Nanobody design against a Bacillota NUDIX domain protein

The target was a NUDIX domain protein from Bacillota, possibly a single domain of it: MKFNRTLTATVYIVNKDKVLLHNHKKYNTIFPVGGHIEADELPHEAALREAYEESGLKVNLYNDEKQLDLGRVQQLPRPINLLLENIGHEQENIDFIYFATTDTLNLRPGRGESSEFYWLTKEEIISNEDIKPHIREMALRALEYLS

The starting nanobody, numbered sequentially rather than by an antibody scheme, was: QVQLQESGGGLVMTGGSLRLSCAVSGRTSGIYIMAWFRQAPGKEREFVSGMYMIGDDTYSADSVKDRFTISRDKTKNTVYLQMNSLKPEDTAVYYCAAIWWLSGKSLLSASSYNYWGQGTQVTVSS

Co-folded model of the target and the binder:
């Protein structure tokens, strides 16, 4: 069976002890900000763009890699994880996962973006049965790394 | 693969105006922040003004925010610093800088920026 695969970037944004998740207008699923990596776009660029477009937030990416001098080669911020997500109908996303911080809780969602945003604590994430397992795991790890 | 080239510096009288330009060439997609820094003789490089390339939000140091304005021309890949009401203490070499993403560092810190121009001298005389 063949799967149609696309590249996506996802950002778990942390402020203090809370991580940002949201629910789209038509979906029953609570998930982080993110979206497709566009043609001619690097994964971290998509992460920064989607964070801004969906939430209005400017973010500071978590990156624990040493900055190297590689001459003509440019080192990129490494995603914290890379997930293969089966989204049904023989479709899969190769999802570049980033963790990030922001200095403010003030949201300015882009035109036509979800209006139901949640700043969730560790306890709220653990107790919410509507959060899918991979999202719960990544959100809890983002809080562990960044809070 | 990114090159930054400042221009527009020079000698100006107190109270005058200058407009600095920073031309960006090479691989320009994905730049997150462009900023201006300055360095007076015997001093460390200090933040002047910066701009997020997404959303065009700007930030300026308190000492200049009523006099200096950062802006850009999206069609030319050029960032500007409009400097008005210049004072002798504004005398410095002005540098354009760029960063592709922030990681654990302040946008106000020179150490956060990966790419730098060669600088343009601004001299404000009495």
């Amino acid at each position: 069976m063949k799967f149609n695969r696309t590249l996506t970037a996802t950002v778990y944004i942390v402020n203090k002890d809370k991580v940002l998740l949201h629910n789209h207008k038509k979906y029953n699923t609570i998930f982080p900000v993110g979206g497709h990596i566009e043609a001619d776009e690097l994964p971290h660029e998509a992460a920064l763009r989607e964070a801004y477009e969906e939430s209005g937030l400017k973010v500071n990416l978590y990156n624990d890699e040493k900055q190297l001098d590689l001459g003509r080669v440019q080192q990129l911020p490494r995603p914290i994880n890379l997930l293969l997500e089966n989204i049904g109908h023989e479709q899969e996303n190769i999802d570049f996962i980033y963790f990030a911080t922001t200095d403010t809780l003030n949201l300015r969602p882009g035109r036509g973006e979800s209006s139901e945003f949640y700043w969730l604590t560790k306890e709220e994430i653990i107790s919410n049965e509507d959060i899918k397992p991979h999202i719960r795991e990544m959100a809890l790890r983002a809080l562990e790394y960044l809070s | 693969q990114v090159q930054l080239q400042e221009s527009g510096g020079g000698l100006v009288m107190t109270g005058g105006s200058l407009r600095l330009s920073c031309a960006v060439s090479g691989r320009t997609s994905g730049i997150y922040i462009m900023a201006w820094f300055r360095q007076a003789p015997g001093k460390e490089r200090e933040f002047v003004s910066g701009m997020y390339m997404i959303g065009d939000d700007t930030y300026s140091a308190d000492s200049v925010k009523d006099r200096f304005t950062i802006s850009r021309d999206k069609t030319k890949n050029t960032v500007y610093l409009q400097m008005n009401s210049l004072k002798p203490e504004d005398t410095a070499v002005y540098y354009c800088a760029a960063i592709w993403w922030l990681s654990g560092k302040s946008l106000l810190s020179a150490s956060s920026y990966n790419y730098w121009g060669q600088g343009t001298q601004v001299t404000v005389s009495s």

All structures, and all judgments of whether a mutation strengthened, weakened or preserved binding, were computed rather than measured.

The first round made G30D in the binder's CDR1, where the glycine only grazed target Glu45. Predicted affinity decreased sharply, and the variant could not be placed reliably. A side chain may have crowded this spot, with its negative charge also repelling Glu45.

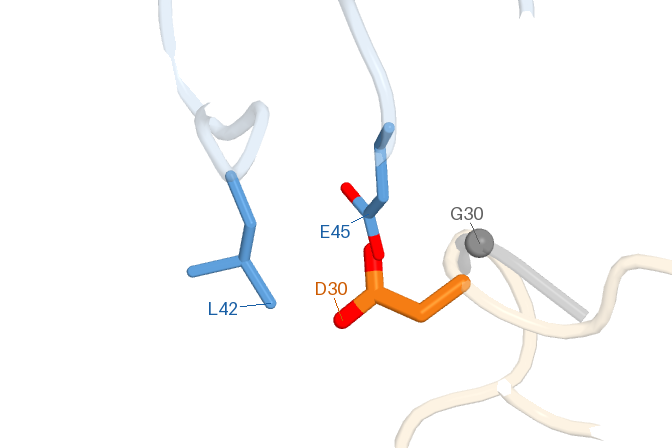
G30D overlaid on the starting pose near target Leu42 and Glu45, with old side chains gray, new ones orange and target residues blue. The close-ups each come from a single predicted structure, whose polar contacts are dashed; the text follows the consensus of the predictions, so the two can differ.

Round two paired W101Y and S103G in CDR3. Trp101 had rested against target His44, Asn63 and Pro77, while Ser103 hydrogen-bonded to target Asn60 and Leu61. The pair was expected to help and became the current lead. Tyr101 kept His44 and Pro77, added Leu61 and hydrogen-bonded to Asn63, while Gly103 made only light contact. Binder Ile54 also reached target Arg49. The new hydrogen bond or a more flexible loop could have been responsible.

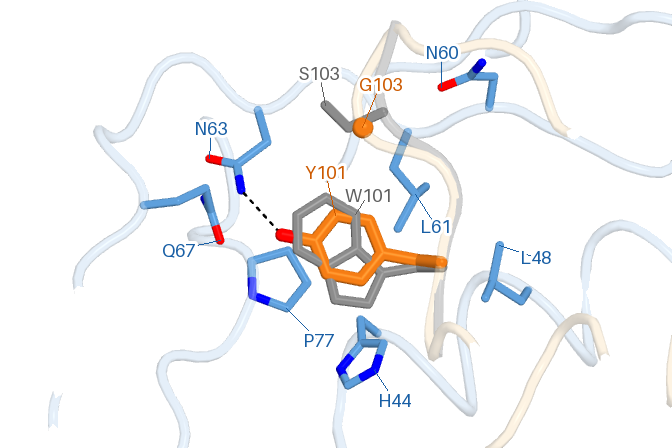
W101Y and S103G beside target His44, Asn60, Leu61, Asn63 and Pro77.

Next came I54L, I99V, W100Q and L108F. Ile54 in CDR2 had touched target Arg49 and Tyr52, Trp100 in CDR3 lay against target Gln74, and the other two had no lasting contact. Predicted affinity increased, and all four were carried forward. Leu54 kept only target Tyr52, while Gln100 hydrogen-bonded to Gln74. Matching amide with amide plausibly contributed, though no mutation was isolated.

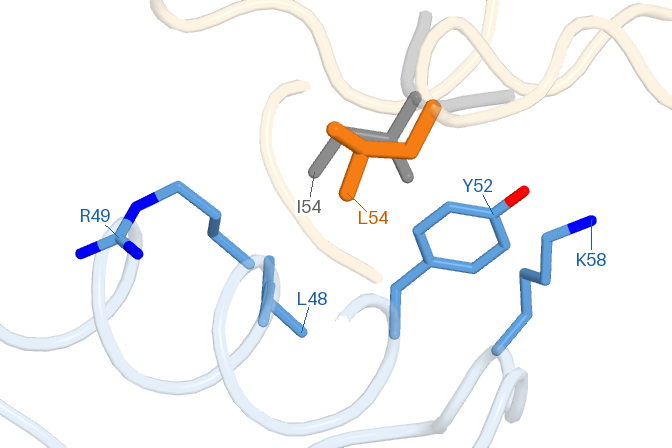
I54L near target Arg49 and Tyr52.

Round four combined Y32T and D57E. Tyr32 in CDR1 had contacted target Leu48 and Lys58 and hydrogen-bonded to the Val59 backbone, and Asp57 in CDR2 formed a salt bridge with Lys58. By the model, the variant was far less likely to bind, and no trustworthy complex emerged. Threonine probably lacked tyrosine's reach, while glutamate kept the charge but may have misplaced it.

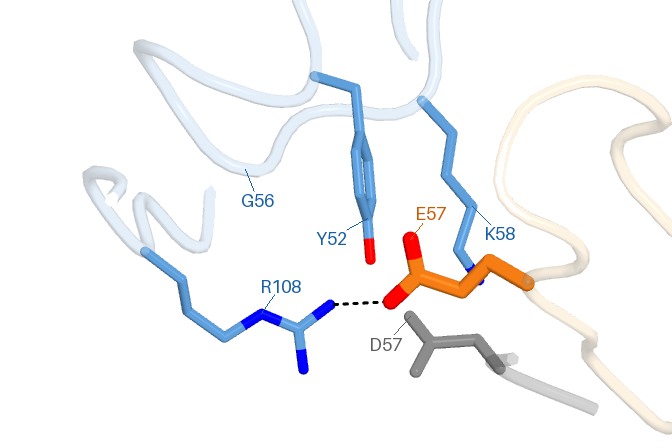
D57E near target Tyr52, Lys58 and Arg108.

Y52H, L54I, Y101V and L102M followed. Binder Tyr52 had leaned on target Lys58, Leu54 on target Tyr52, and Tyr101 on the His44 patch. Leu102 touched target Asn60 and shared a backbone hydrogen bond with Leu61. The predicted effect was strongly negative, with the binding mode unresolved. Isoleucine had served at 54 before, so the other changes, especially losing the ring at 101, seemed likelier causes.

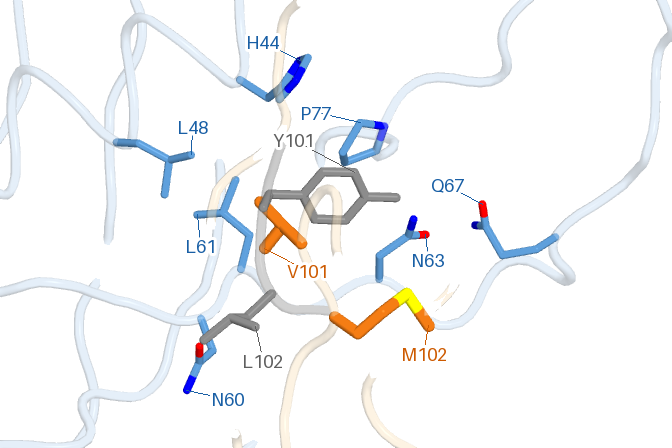
Y101V and L102M near target His44, Asn60, Leu61 and Pro77.

Round six tried Q100N, G104N, F108Y and S112A. Gln100 had bonded to target Gln74 and the Gly104 backbone to target Asn60, while the others made no regular contact. Predicted affinity was essentially unchanged, and the current lead stayed. Asn100 lost its hydrogen bond, whereas Asn104 kept Asn60, touched Tyr62 and bonded to the Leu61 and Asn63 backbones. Gains and losses may have cancelled.

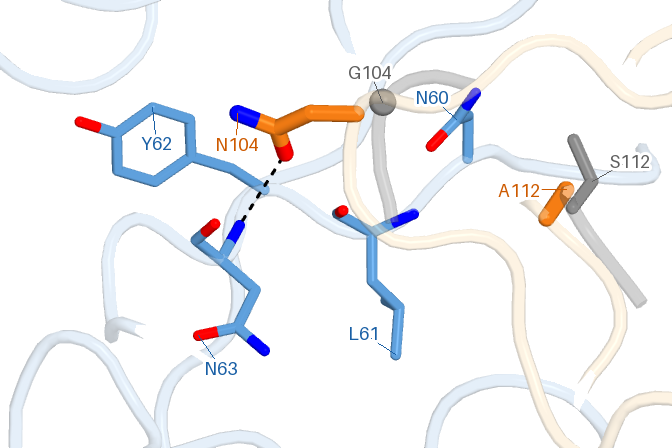
G104N and S112A, with target Asn60, Leu61, Tyr62 and Asn63.

Y101L and G104I then replaced the ring lying on target His44, Leu61 and Pro77 and the glycine bonded to target Asn60. They were expected to hurt badly, and the model found no dependable placement. Either the missing ring or a branched side chain constraining the loop could have explained it.

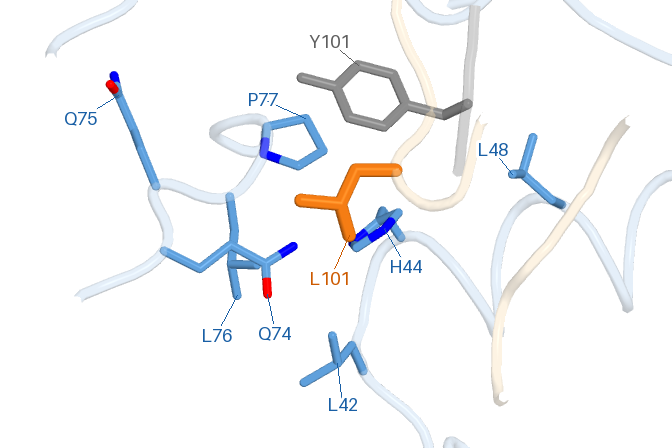
Y101L overlaid on the current lead's pose near target His44, Leu48 and Pro77.

Round eight made Y101L alone, changing the same tyrosine, which also bonded to target Asn63. Predicted affinity again decreased steeply, leaving no credible pose. This mutation therefore sufficed for the loss, suggesting that the patch needed a broad aromatic face beyond mere hydrophobicity.

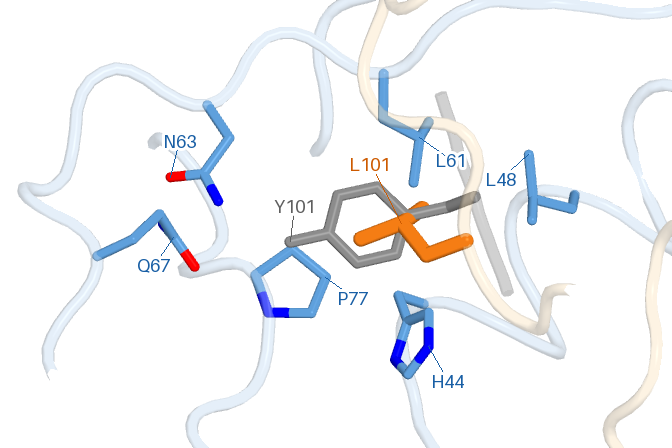
Y101L among target His44, Leu61, Asn63 and Pro77.

L54P and D57L altered the CDR2 residues touching target Tyr52 and Lys58, respectively. The model rated this variant much less likely to bind and could not settle its position. Proline may have distorted the loop, and leucine could not form the salt bridge.

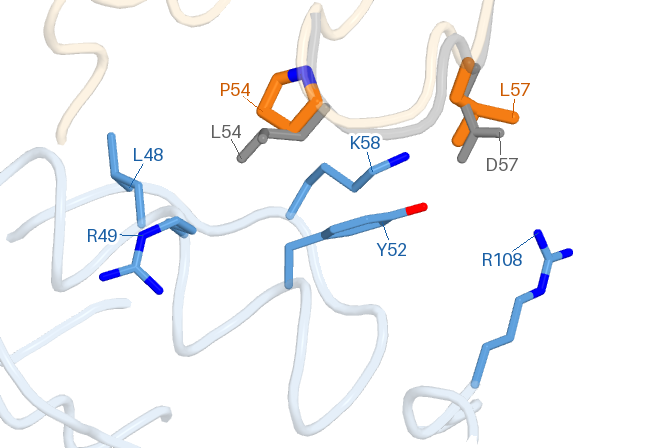
L54P and D57L overlaid on the current lead's pose near target Tyr52 and Lys58.

Round ten made R27G in CDR1. The arginine had bonded to the target's Asp40 backbone, lain against Leu42 and formed a salt bridge with Glu45. The predicted effect was negative. The complex persisted, but Gly27 made no sustained contact, so this acidic patch apparently rewarded a long, positive side chain.

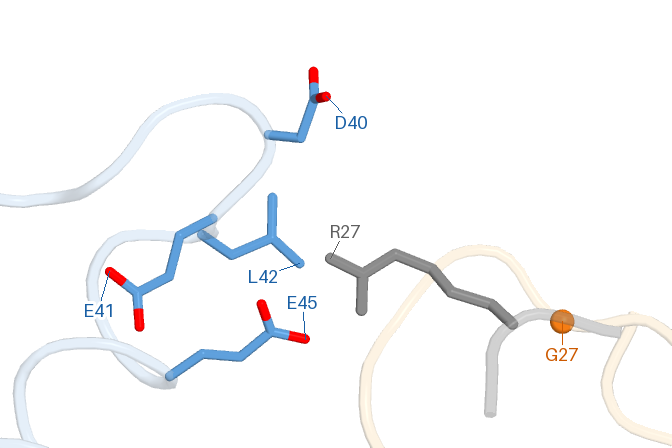
R27G beside target Asp40, Glu41, Leu42 and Glu45.

G30N, Y52V, G103E and G104Q came together. Gly30 had brushed target Glu45, binder Tyr52 met target Lys58, and the backbones of Gly103 and Gly104 bonded to target Asn60. The set was expected to hurt severely, and its contacts could not be established. Replacing three glycines may have crowded or stiffened the loops, although the lost aromatic ring could also have mattered.

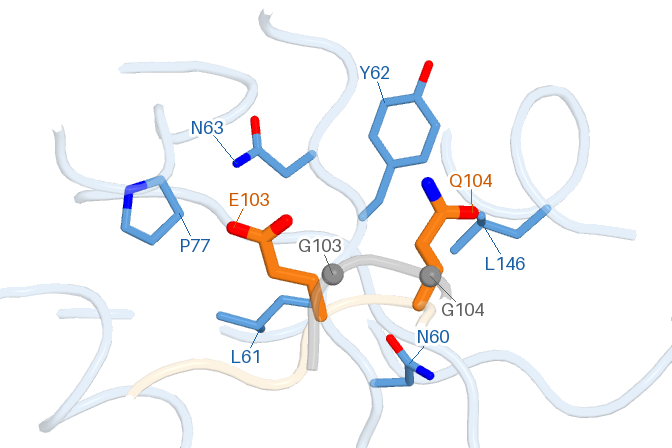
G103E and G104Q overlaid on the current lead's pose near target Asn60, Leu61 and Asn63.

Round twelve tested Y32I, at the tyrosine spanning target Leu48, Lys58 and the Val59 backbone. A large decrease in affinity was predicted, with no convincing bound arrangement. Like threonine earlier, isoleucine was probably too short to cover this surface or reach Val59.

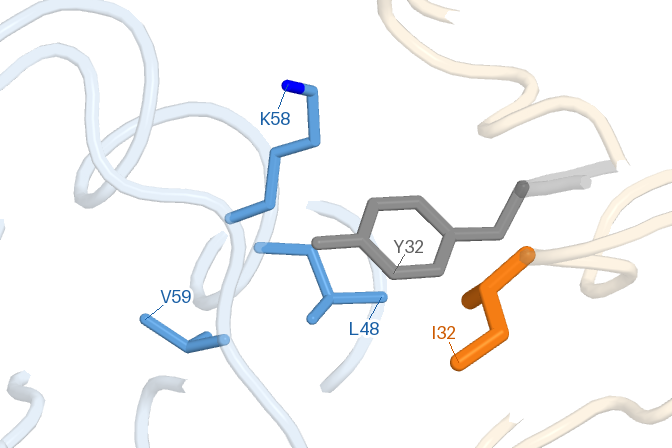
Y32I near target Leu48, Lys58 and Val59.

D57V, G103R, G104Q and K105E changed the salt-bridge partner of target Lys58 and three CDR3 residues whose backbones bonded to target Asn60. Binding was far less likely, by the model, and the pose was uncertain. Losing the charge pair or reshaping the loop were both plausible causes.

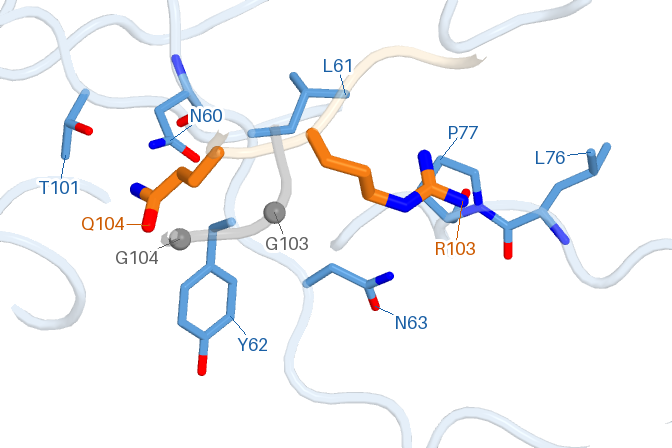
G103R and G104Q overlaid on the current lead's pose near target Asn60, Leu61 and Asn63.

Round fourteen combined I33V, V99L, Y101W and L102Y. Ile33 and Val99 had no persistent target contact, Tyr101 covered the His44 patch, and Leu102 met target Asn60 and Leu61. The predicted effect was heavily negative. Yet Trp101 and Tyr102 kept the same partners, although the Asn63 hydrogen bond disappeared, as did the one from binder Lys105 to Asn60. The contacts did not explain so large a drop.

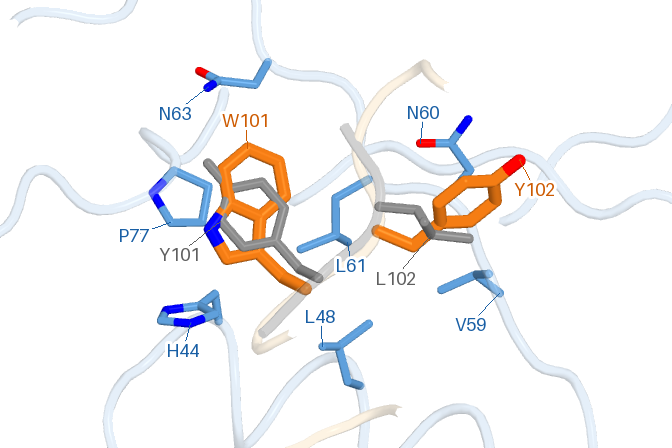
Y101W and L102Y near target His44, Asn60, Leu61, Asn63 and Pro77.

R27G was then joined by D57N, at the residues forming salt bridges with target Glu45 and Lys58. Predicted affinity decreased greatly, and no reliable complex remained. Since R27G alone had cost less, the charge of Asp57 probably mattered, at least once Arg27 was gone.

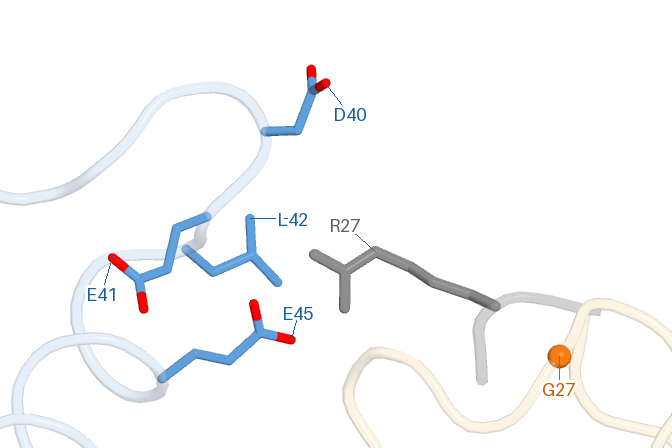
R27G overlaid on the current lead's pose near target Asp40, Leu42 and Glu45.

Round sixteen made L54Y, where leucine had touched only target Tyr52. The mutation was expected to help and gave the new current lead. Tyr54 lay against both Arg49 and Tyr52 on a target helix. Its flat ring likely suited the arginine and the neighboring aromatic better than an aliphatic side chain did.

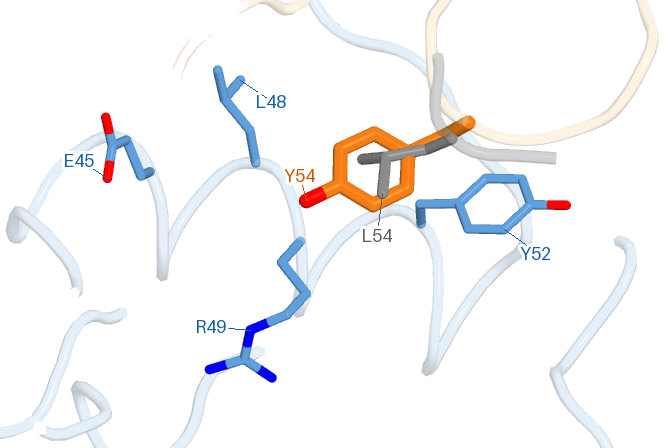
L54Y beside target Leu48, Arg49 and Tyr52.

Y101W came next, at the tyrosine contacting target His44, Leu61, Asn63 and Pro77. The predicted effect was neutral, so tyrosine stayed. Trp101 covered His44, Asn63 and Pro77 without the hydrogen bond, and binder Gly103 gained a backbone bond to target Asn60. A large ring thus seemed to matter more than the hydroxyl, which pointed to the other mutations as the source of round fourteen's loss.

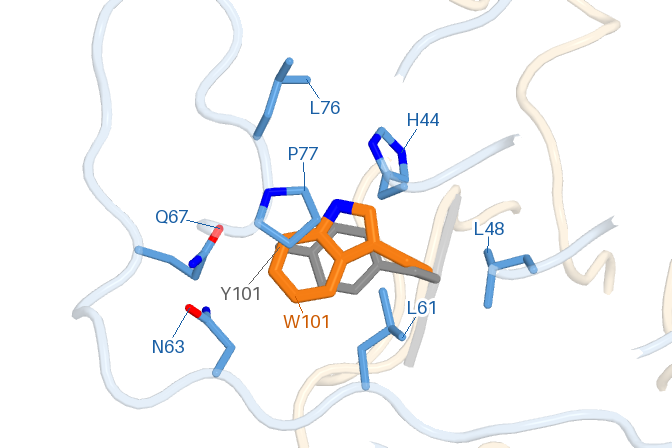
Y101W among target His44, Leu61, Asn63 and Pro77.

The best design came from round sixteen and carried I54Y, I99V, W100Q, W101Y, S103G and L108F. By the model, it was far more likely to bind than the start, and its interface was confidently predicted: QVQLQESGGGLVMTGGSLRLSCAVSGRTSGIYIMAWFRQAPGKEREFVSGMYMYGDDTYSADSVKDRFTISRDKTKNTVYLQMNSLKPEDTAVYYCAAVQYLGGKSLFSASSYNYWGQGTQVTVSS

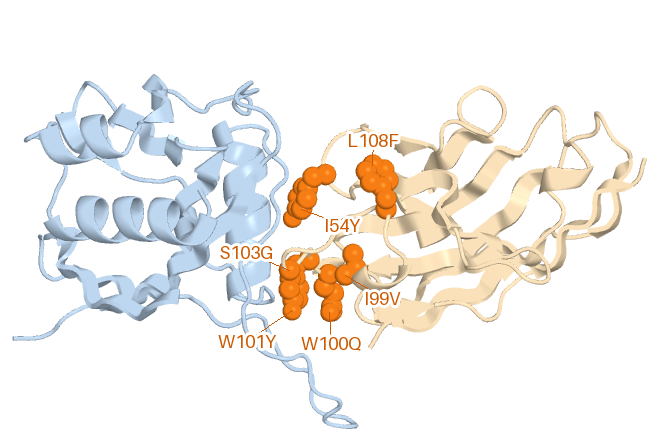
The whole final complex, with the target pale blue, the binder pale orange and side chains differing from the start as orange spheres.

The predictions favored aromatic side chains at three binder positions: tyrosine at 32 for target Leu48 and the Val59 backbone, tyrosine at 54 for target Arg49 and Tyr52, and tyrosine or tryptophan at 101 for target His44, Asn63 and Pro77. They also favored binder Arg27 opposite target Glu45. Binder Asp57 and Tyr52 against target Lys58, and Gln100 against target Gln74, looked worth keeping, though none was changed alone. CDR3 residues 102 to 105 met target Asn60 and Leu61 largely through backbone bonds, and the favored designs had leucine at 102 and glycine at 103 and 104, with asparagine at 104 tolerated in one combination.

The predictions argued against aliphatic replacements at binder positions 32 and 101, aspartate at 30 and removal of Arg27. With less certainty, they also disfavored losing the charge at 57 or placing bulky side chains at 103 and 104.